User: The target is a bacteriophage CI repressor helix-turn-helix domain protein from Roseobacteraceae.

Target sequence: MEDANDVGEIIERMKRRFGVDSDSDLAFRLMVSRSAIANWRNRNSIPARYRKLDQGEGDLFLFGGEMTDIERAGMRLAIMRLVRDFSDIAKDFRGFLANYAKAAASVQPYYAEACQDVMNEMEARGSDDPDNCLQLLAYAEFEDQ

Starting minibinder: MEFSEEFIEFIELLLLYVSSKLAKAIKKNGISDQRELMAEISKATNKMFDLYEKNDPEEIIKFFKKILKELEKI

Co-folded model of the target and the binder:
Amino acid sequence: MEDANDVGEIIERMKRRFGVDSDSDLAFRLMVSRSAIANWRNRNSIPARYRKLDQGEGDLFLFGGEMTDIERAGMRLAIMRLVRDFSDIAKDFRGFLANYAKAAASVQPYYAEACQDVMNEMEARGSDDPDNCLQLLAYAEFEDQ
Amino acid sequence: MEFSEEFIEFIELLLLYVSSKLAKAIKKNGISDQRELMAEISKATNKMFDLYEKNDPEEIIKFFKKILKELEKI
Repeated sequence: MEDANDVGEIIERMKRRFGVDSDSDLAFRLMVSRSAIANWRNRNSIPARYRKLDQGEGDLFLFGGEMTDIERAGMRLAIMRLVRDFSDIAKDFRGFLANYAKAAASVQPYYAEACQDVMNEMEARGSDDPDNCLQLLAYAEFEDQ
Repeated sequence: MEFSEEFIEFIELLLLYVSSKLAKAIKKNGISDQRELMAEISKATNKMFDLYEKNDPEEIIKFFKKILKELEKI
């Protein structure tokens, strides 16, 4: 009973539930920094947002509370891509207004890909700054031709 | 991972807000540079998620009405 609150056991159960083998892969799946899992172990505490994910009681959430910096950066990039893909905003803003509900229905895959791209950029640069990585990705991706 | 219906509705409001900021940037401020327009989207998205995290329905409705008024002027 007391061992059910052991952070190490909870993390291992999360890894099994999410089908991942390493703390690094779990961090990627939960969209937290690479050091976050180690910090949870060192503090012997899991933030409330992630508690009970090992028990299937929470979603691998979206948006019942404060967003992490990675999630904020990922959503910003996702919205940029949605606007680009669902309209020619520079030419026909009213066309976008006609399609915004359809664009919103597509947000989940855009968000998932954007978060992965931000985290991949962070890993490639050895950075713990998602905002900077977002700016670099967007700068390269949205260059005028 | 599946987004809730309530969250998708919030994303619709977010896209309306983003649209109003882009319309202003393009039509009133004459901005045509794609990177500058994307910077406006990024700022608007942050603003909407700040609002979402407050979780105050009256503030969200008030903001939505303001967005619609601004869009009618453009």

Advisor: The complexes are computer models, so every binding outcome is a prediction, not a measurement.

User: What does I11F/L15F/Q34V do to the binder? I11 rests on target M75, A104 and V107, L15 on target I79, F96, Y100, A103 and A104, and Q34 on target F142 and D144.

Advisor: Predicted affinity falls sharply, so the starting design remains the current lead. No reliable pose emerges. The aromatic rings may be too bulky for the hydrophobic surface that helix 1 covers.

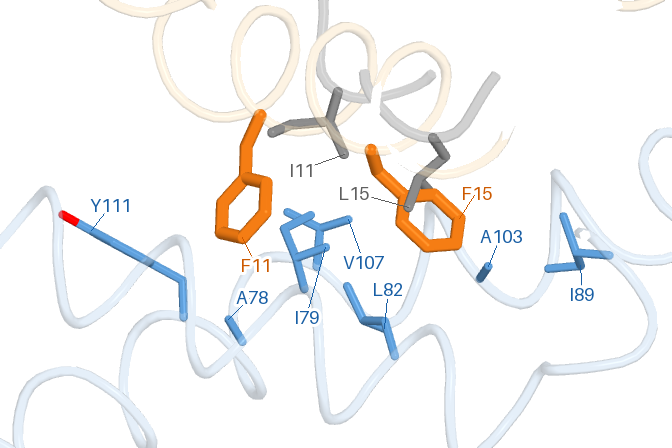
L15F and I11F near target I79, A103 and V107, with old side chains gray, new ones orange and target residues blue. The close-ups each come from a single predicted structure, whose polar contacts are dashed; the description keeps to bonds found in a majority of the models.

User: And I26Q/D50H/L71A? I26 grazes target I89 and A90, D50 forms a salt bridge with target R72, and L71 lies against target F93 and L97.

Advisor: There is a large fall in predicted affinity, with no dependable pose. Giving up a charge pair and hydrophobic bulk together could explain it.

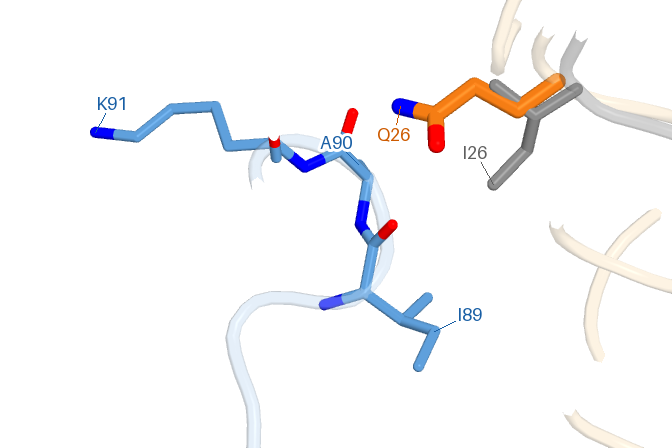
I26Q laid onto the earlier pose, near target I89, A90 and K91.

User: What about A23E/Q34E/F49L? A23 touches target F93, Q34 meets target F142 and D144, and F49 sits against target M67, R72 and M75.

Advisor: Predicted affinity rises, and this mutant becomes the current lead. E23 and L49 keep their predecessors' partners, while E34 keeps target F142 but loses a backbone hydrogen bond to D144. Binder N46 adds a backbone bond to target R72. Leucine may fit more comfortably, but the contacts single out no mutation.

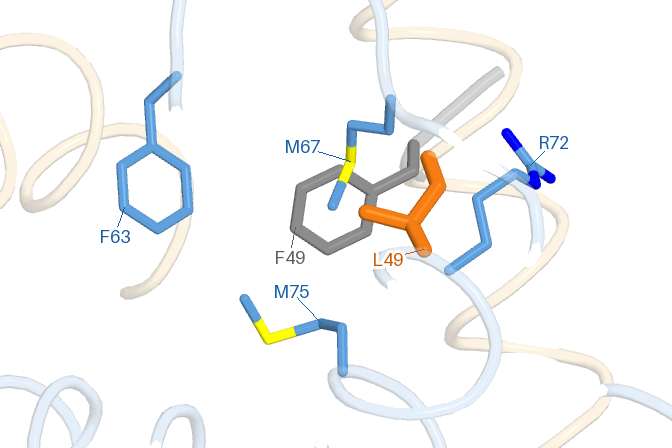
F49L beside target M67, R72 and M75.

User: From that lead, how does I11K/L15I/I26L fare? I11 and L15 cover the hydrophobic patch around target A104, and I26 skims target I89 and F93.

Advisor: Predicted affinity falls steeply, and the binder shifts position. K11 only brushes target L62 and G64, I15 retains just target I79, and L26 has no stable partner. A charged lysine probably cannot settle on the nonpolar patch.

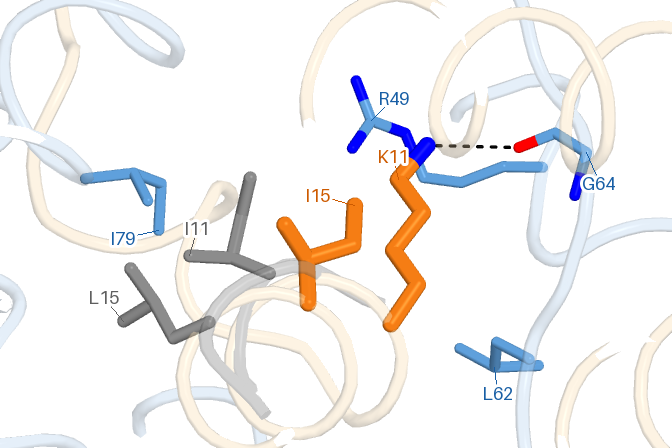
L15I and I11K, with the old binder laid onto the new pose, near target L62, G64 and I79.

User: Take L15Q/L22F/E34P. L15 reaches target I79 and F96, L22 lightly touches target V83 and F93, and E34 leans on target F142.

Advisor: This mutant brings a large fall in predicted affinity. Q15 trades target I79 and F96 for V107, F22 meets target V83 and S87, and P34 scarcely reaches target F142. A polar amide likely suits leucine's greasy site poorly.

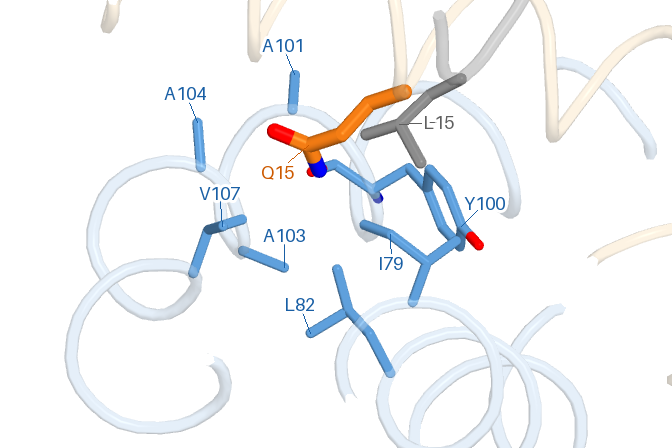
L15Q among target I79, A103, A104 and V107.

User: What happens with I26S/R35E/M38K? I26 is at the interface's edge, R35 contacts target Y139 and E143, and M38 rests on target M80 and F142.

Advisor: Predicted affinity falls a long way. S26 touches target F93, and K38 keeps methionine's partners while bonding to the backbone of target A138. E35, however, hardly reaches target Y139. Reversing the charge near target E143 and placing lysine among nonpolar groups may both be costly.

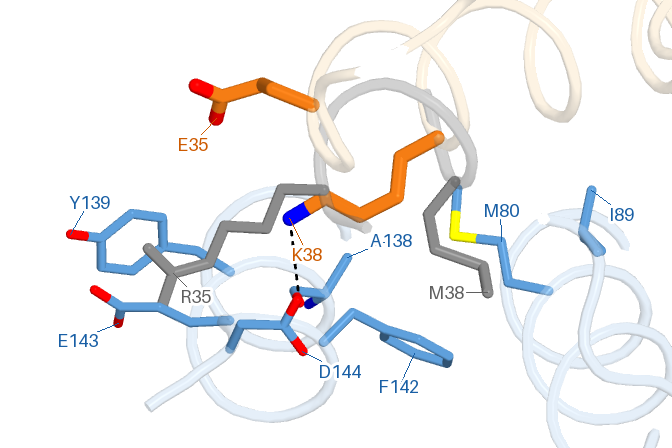
M38K and R35E near target M80, A138, Y139 and F142.

User: And L15I/L16I/M38D? L15 sits in the hydrophobic patch, L16 on target Y100, and M38 against target M80 and F142.

Advisor: Predicted affinity falls heavily, and the model cannot place the binder reliably. A short, charged aspartate is probably a poor substitute for methionine, and isoleucine's branching may disturb helix 1.

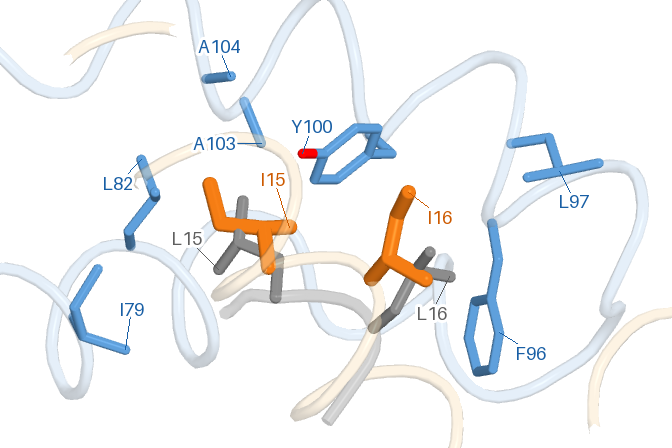
L15I and L16I near target I79, F96 and Y100.

User: How about L15I/D33P/N46S? L15 contacts target I79 and its neighbors, D33 grazes target D144, and N46 hydrogen-bonds to target R72 and lies against R76.

Advisor: The fall in predicted affinity is large. I15 stays in the patch but exchanges target I79 for L82, P33 has no lasting contact, and S46 keeps target R72 but loses R76. These modest changes don't readily explain so big an effect.

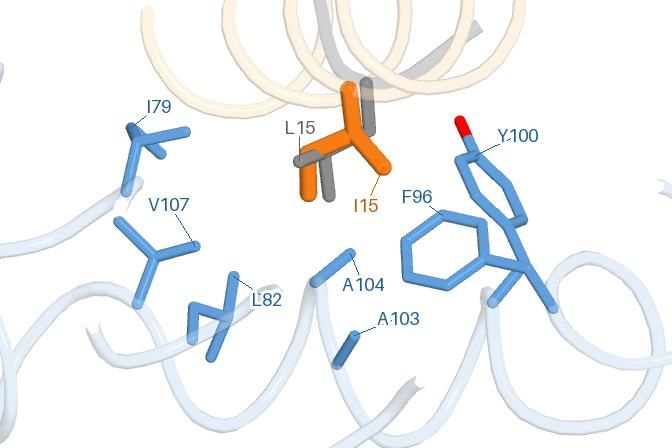
L15I among target I79, L82, F96 and Y100.

User: What does F3Q/V18W/R35Q give? F3 nestles among target F63, M75, V107, Q108 and Y111, V18 skims target I79 and V83, and R35 meets target Y139 and E143.

Advisor: Predicted affinity falls sharply, without a trustworthy pose. Removing the ring at position 3 plausibly loosens the binder's N-terminus, though tryptophan's bulk or the missing arginine could also matter.

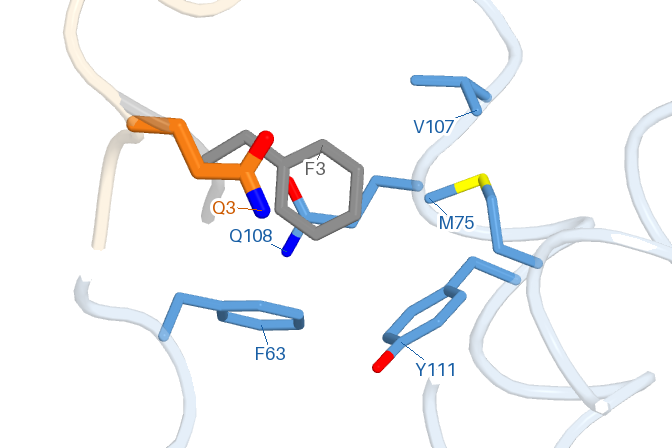
F3Q laid onto the earlier pose, near target F63, V107, Q108 and Y111.

User: Consider L22F/D33E/N46Q. L22 brushes target V83 and F93, D33 brushes target D144, and N46 engages target R72 and R76.

Advisor: Here predicted affinity falls. F22 lies on target V83 and S87, E33 presses its negative charge close to target D144, and Q46 bonds to target R76 but leaves R72. Repulsion and the lost bonds are both likely costs.

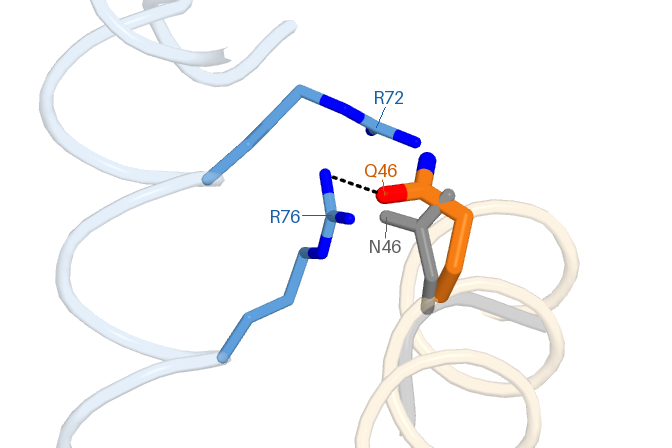
N46Q beside target R72 and R76.

User: And R35E/N46G/E53M? R35 bonds to target Y139, N46 to target R72, and E53 pairs with target R72 and bonds to the M67 backbone.

Advisor: Predicted affinity falls with this mutant. E35 touches target Y139 without the hydrogen bond, and G46 keeps only a backbone bond to target R72. M53 lies along target G65, E66 and M67 but cannot form a salt bridge. Nonpolar contact seems not to replace the polar links.

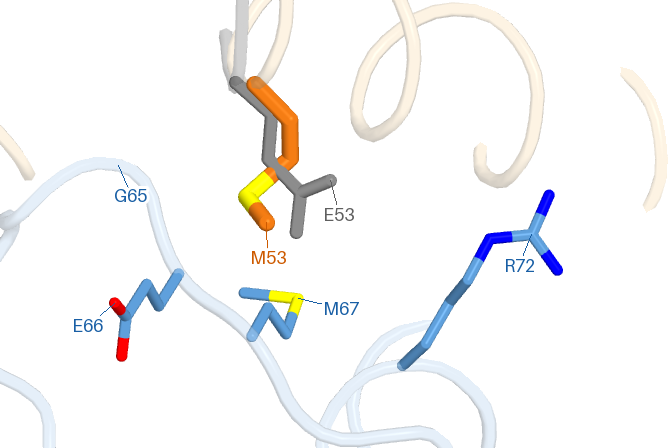
E53M near target G65, E66, M67 and R72.

User: What about E2Q/F3V/R35Y? E2 grazes target Q108, F3 sits by target V107, Q108 and Y111, and R35 by target Y139 and E143.

Advisor: The result is a fall in predicted affinity. Q2 stays peripheral, V3 reaches only target F61 and Q108, and Y35 rests on target A138, Y139 and E143 without hydrogen bonding. Valine is probably too small to cover the ring's site.

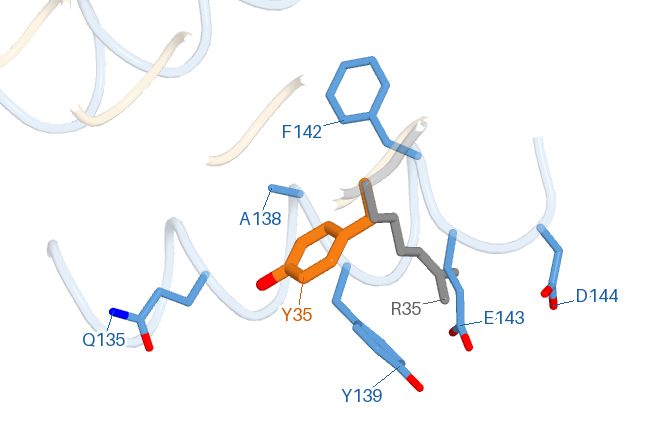
R35Y near target A138, Y139 and E143.

User: How does E34H/R35D/E53S do? E34 touches target F142, R35 target Y139 and E143, and E53 target M67 and R72.

Advisor: Predicted affinity falls. H34 adds a bond to the backbone of target F142, but D35 loses target Y139 and S53 merely skims target G64. Both short side chains appear to lack the necessary reach and charge.

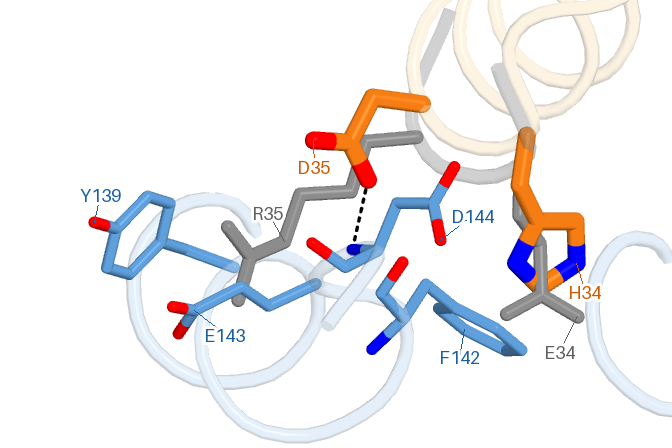
R35D and E34H near target Y139, F142 and E143.

User: Take L15I/L16A/I26V. L15 spans target I79, F96, A103 and A104, L16 rests on target Y100, and I26 skims target I89 and F93.

Advisor: This combination makes predicted affinity fall. I15 holds only target Y100 and A104, A16 just brushes target L97, and V26 has no stable contact. Isoleucine has yet to reproduce leucine's contacts at 15, suggesting that shape matters alongside hydrophobicity.

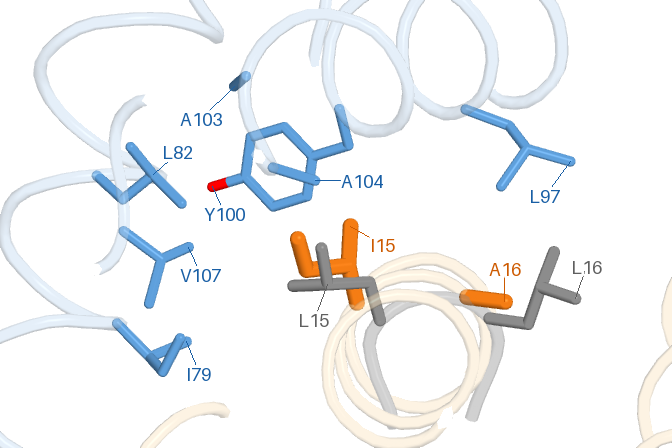
L15I and L16A near target L97, Y100 and A104.

User: And L16P/S19G/K27E? L16 lies on target Y100, S19 on target F93 and F96, and K27 pairs with target D92.

Advisor: Predicted affinity falls here. P16 still touches target Y100, G19 hardly reaches target F96, and E27 loses the salt bridge. Proline, which lacks a backbone NH, may also strain helix 1.

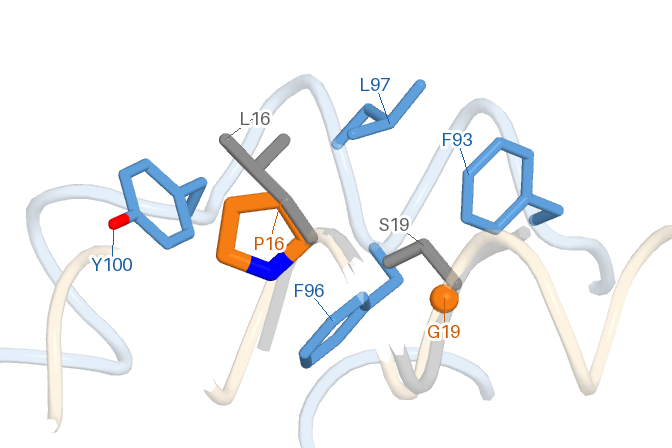
L16P and S19G near target F93, F96 and Y100.

User: What happens with S19G/S20T/N46D? S19 touches target F93 and F96, S20 has no regular partner, and N46 meets target R72 and R76.

Advisor: Predicted affinity rises, making this mutant the current lead. D46 forms a salt bridge with target R72 while staying against R76, and G19 and T20 only graze target F93. Binder L22 gains target I89, and binder I74 gains target F93. An acid beside the arginines is the likeliest benefit, though it isn't tested alone. S19G's presence also suggests that L16P or K27E drove the previous fall.

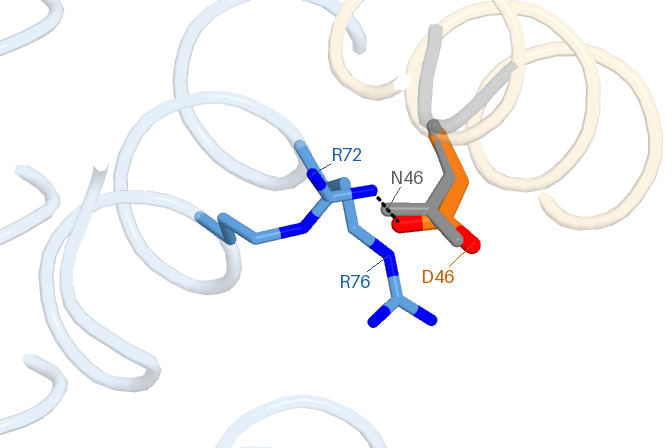
N46D beside target R72 and R76.

User: On that lead, what does I8D/L15Q/R35L do? I8 brushes target A104 and V107, L15 fills the hydrophobic patch, and R35 bonds to the backbone of target Y139 and F142.

Advisor: Predicted affinity falls steeply. D8 has no lasting contact, Q15 holds only target A104 and V107, and L35 touches target Y139 without hydrogen bonds. Polar and nonpolar groups each seem to land where the other belongs.

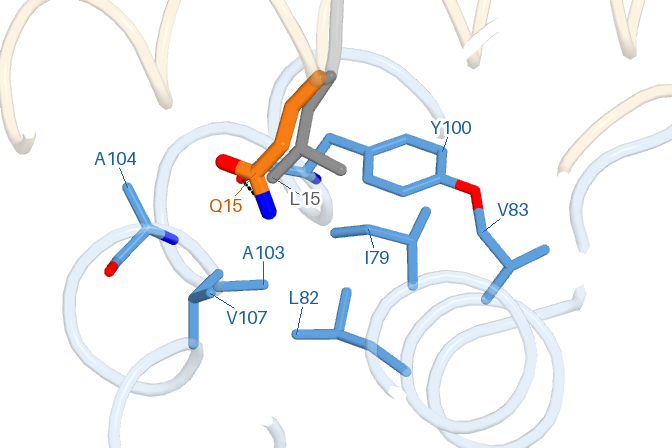
L15Q near target I79, A104 and V107.

User: How about E2N/I8W/E34N? E2 skims target D59 and Q108, I8 skims target A104 and V107, and E34 rests on target F142 and bonds to the E143 backbone.

Advisor: A large fall in predicted affinity follows. N2 stays marginal, W8 meets target Q108, and N34 loses both of glutamate's partners. Binder I11 and E12 also leave target A104, perhaps because tryptophan props helix 1 away.

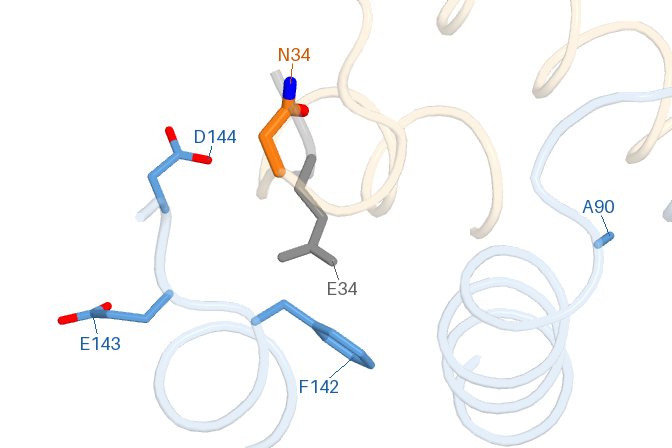
E34N near target F142, E143 and D144.

User: And E34A/L49F/L71F? E34 contacts target F142 and E143, L49 target M67, R72 and M75, and L71 target L97.

Advisor: Predicted affinity falls. A34 scarcely reaches target F142, F49 keeps leucine's partners, and F71 adds target F93. Binder R35 gains a salt bridge with target E143, while binder L22 loses target I89. Shortening residue 34 may be the cost, but the mixed changes leave that uncertain.

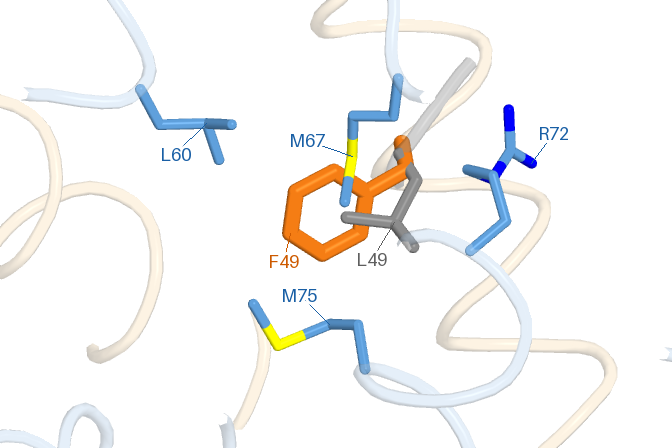
L49F beside target M67, R72 and M75.

User: Which design comes out best overall, and what does this target want?

Advisor: The best carries A23E/Q34E/F49L plus S19G/S20T/N46D. Its predicted affinity is far above the starting design's, and its interface is modeled with confidence.

Final minibinder: MEFSEEFIEFIELLLLYVGTKLEKAIKKNGISDERELMAEISKATDKMLDLYEKNDPEEIIKFFKKILKELEKI

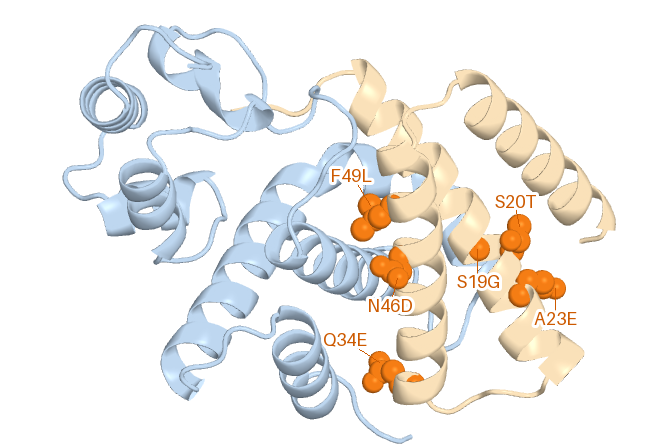
The whole final complex, with the target pale blue, the binder pale orange and side chains that differ from the start as orange spheres.

Because mutations come in groups, individual preferences are inferences. The predictions favor a well-fitted hydrophobic face on the binder: an aromatic F3 by target V107 and Y111, I11 on target M75 and A104, and L16 on target Y100. L15, against target I79 and F96, stands out, since every mutant replacing it falls in predicted affinity. On helix 2, nonpolar M38 and I41 cover target M80, and L49 sits by target M67 and M75.

Around that face, the models favor acids at binder positions 46, 50 and 53, all pairing with target R72. Near target Y139, F142 and E143, they favor glutamate at 34 and a long, hydrogen-bonding arginine at 35.

They disfavor charged or polar side chains at 11, 15 and 38, bulky rings at 8, 11 and 15, smaller residues at 3, and proline within helix 1. Replacing R35 or stripping acidic partners from target R72 is also best avoided.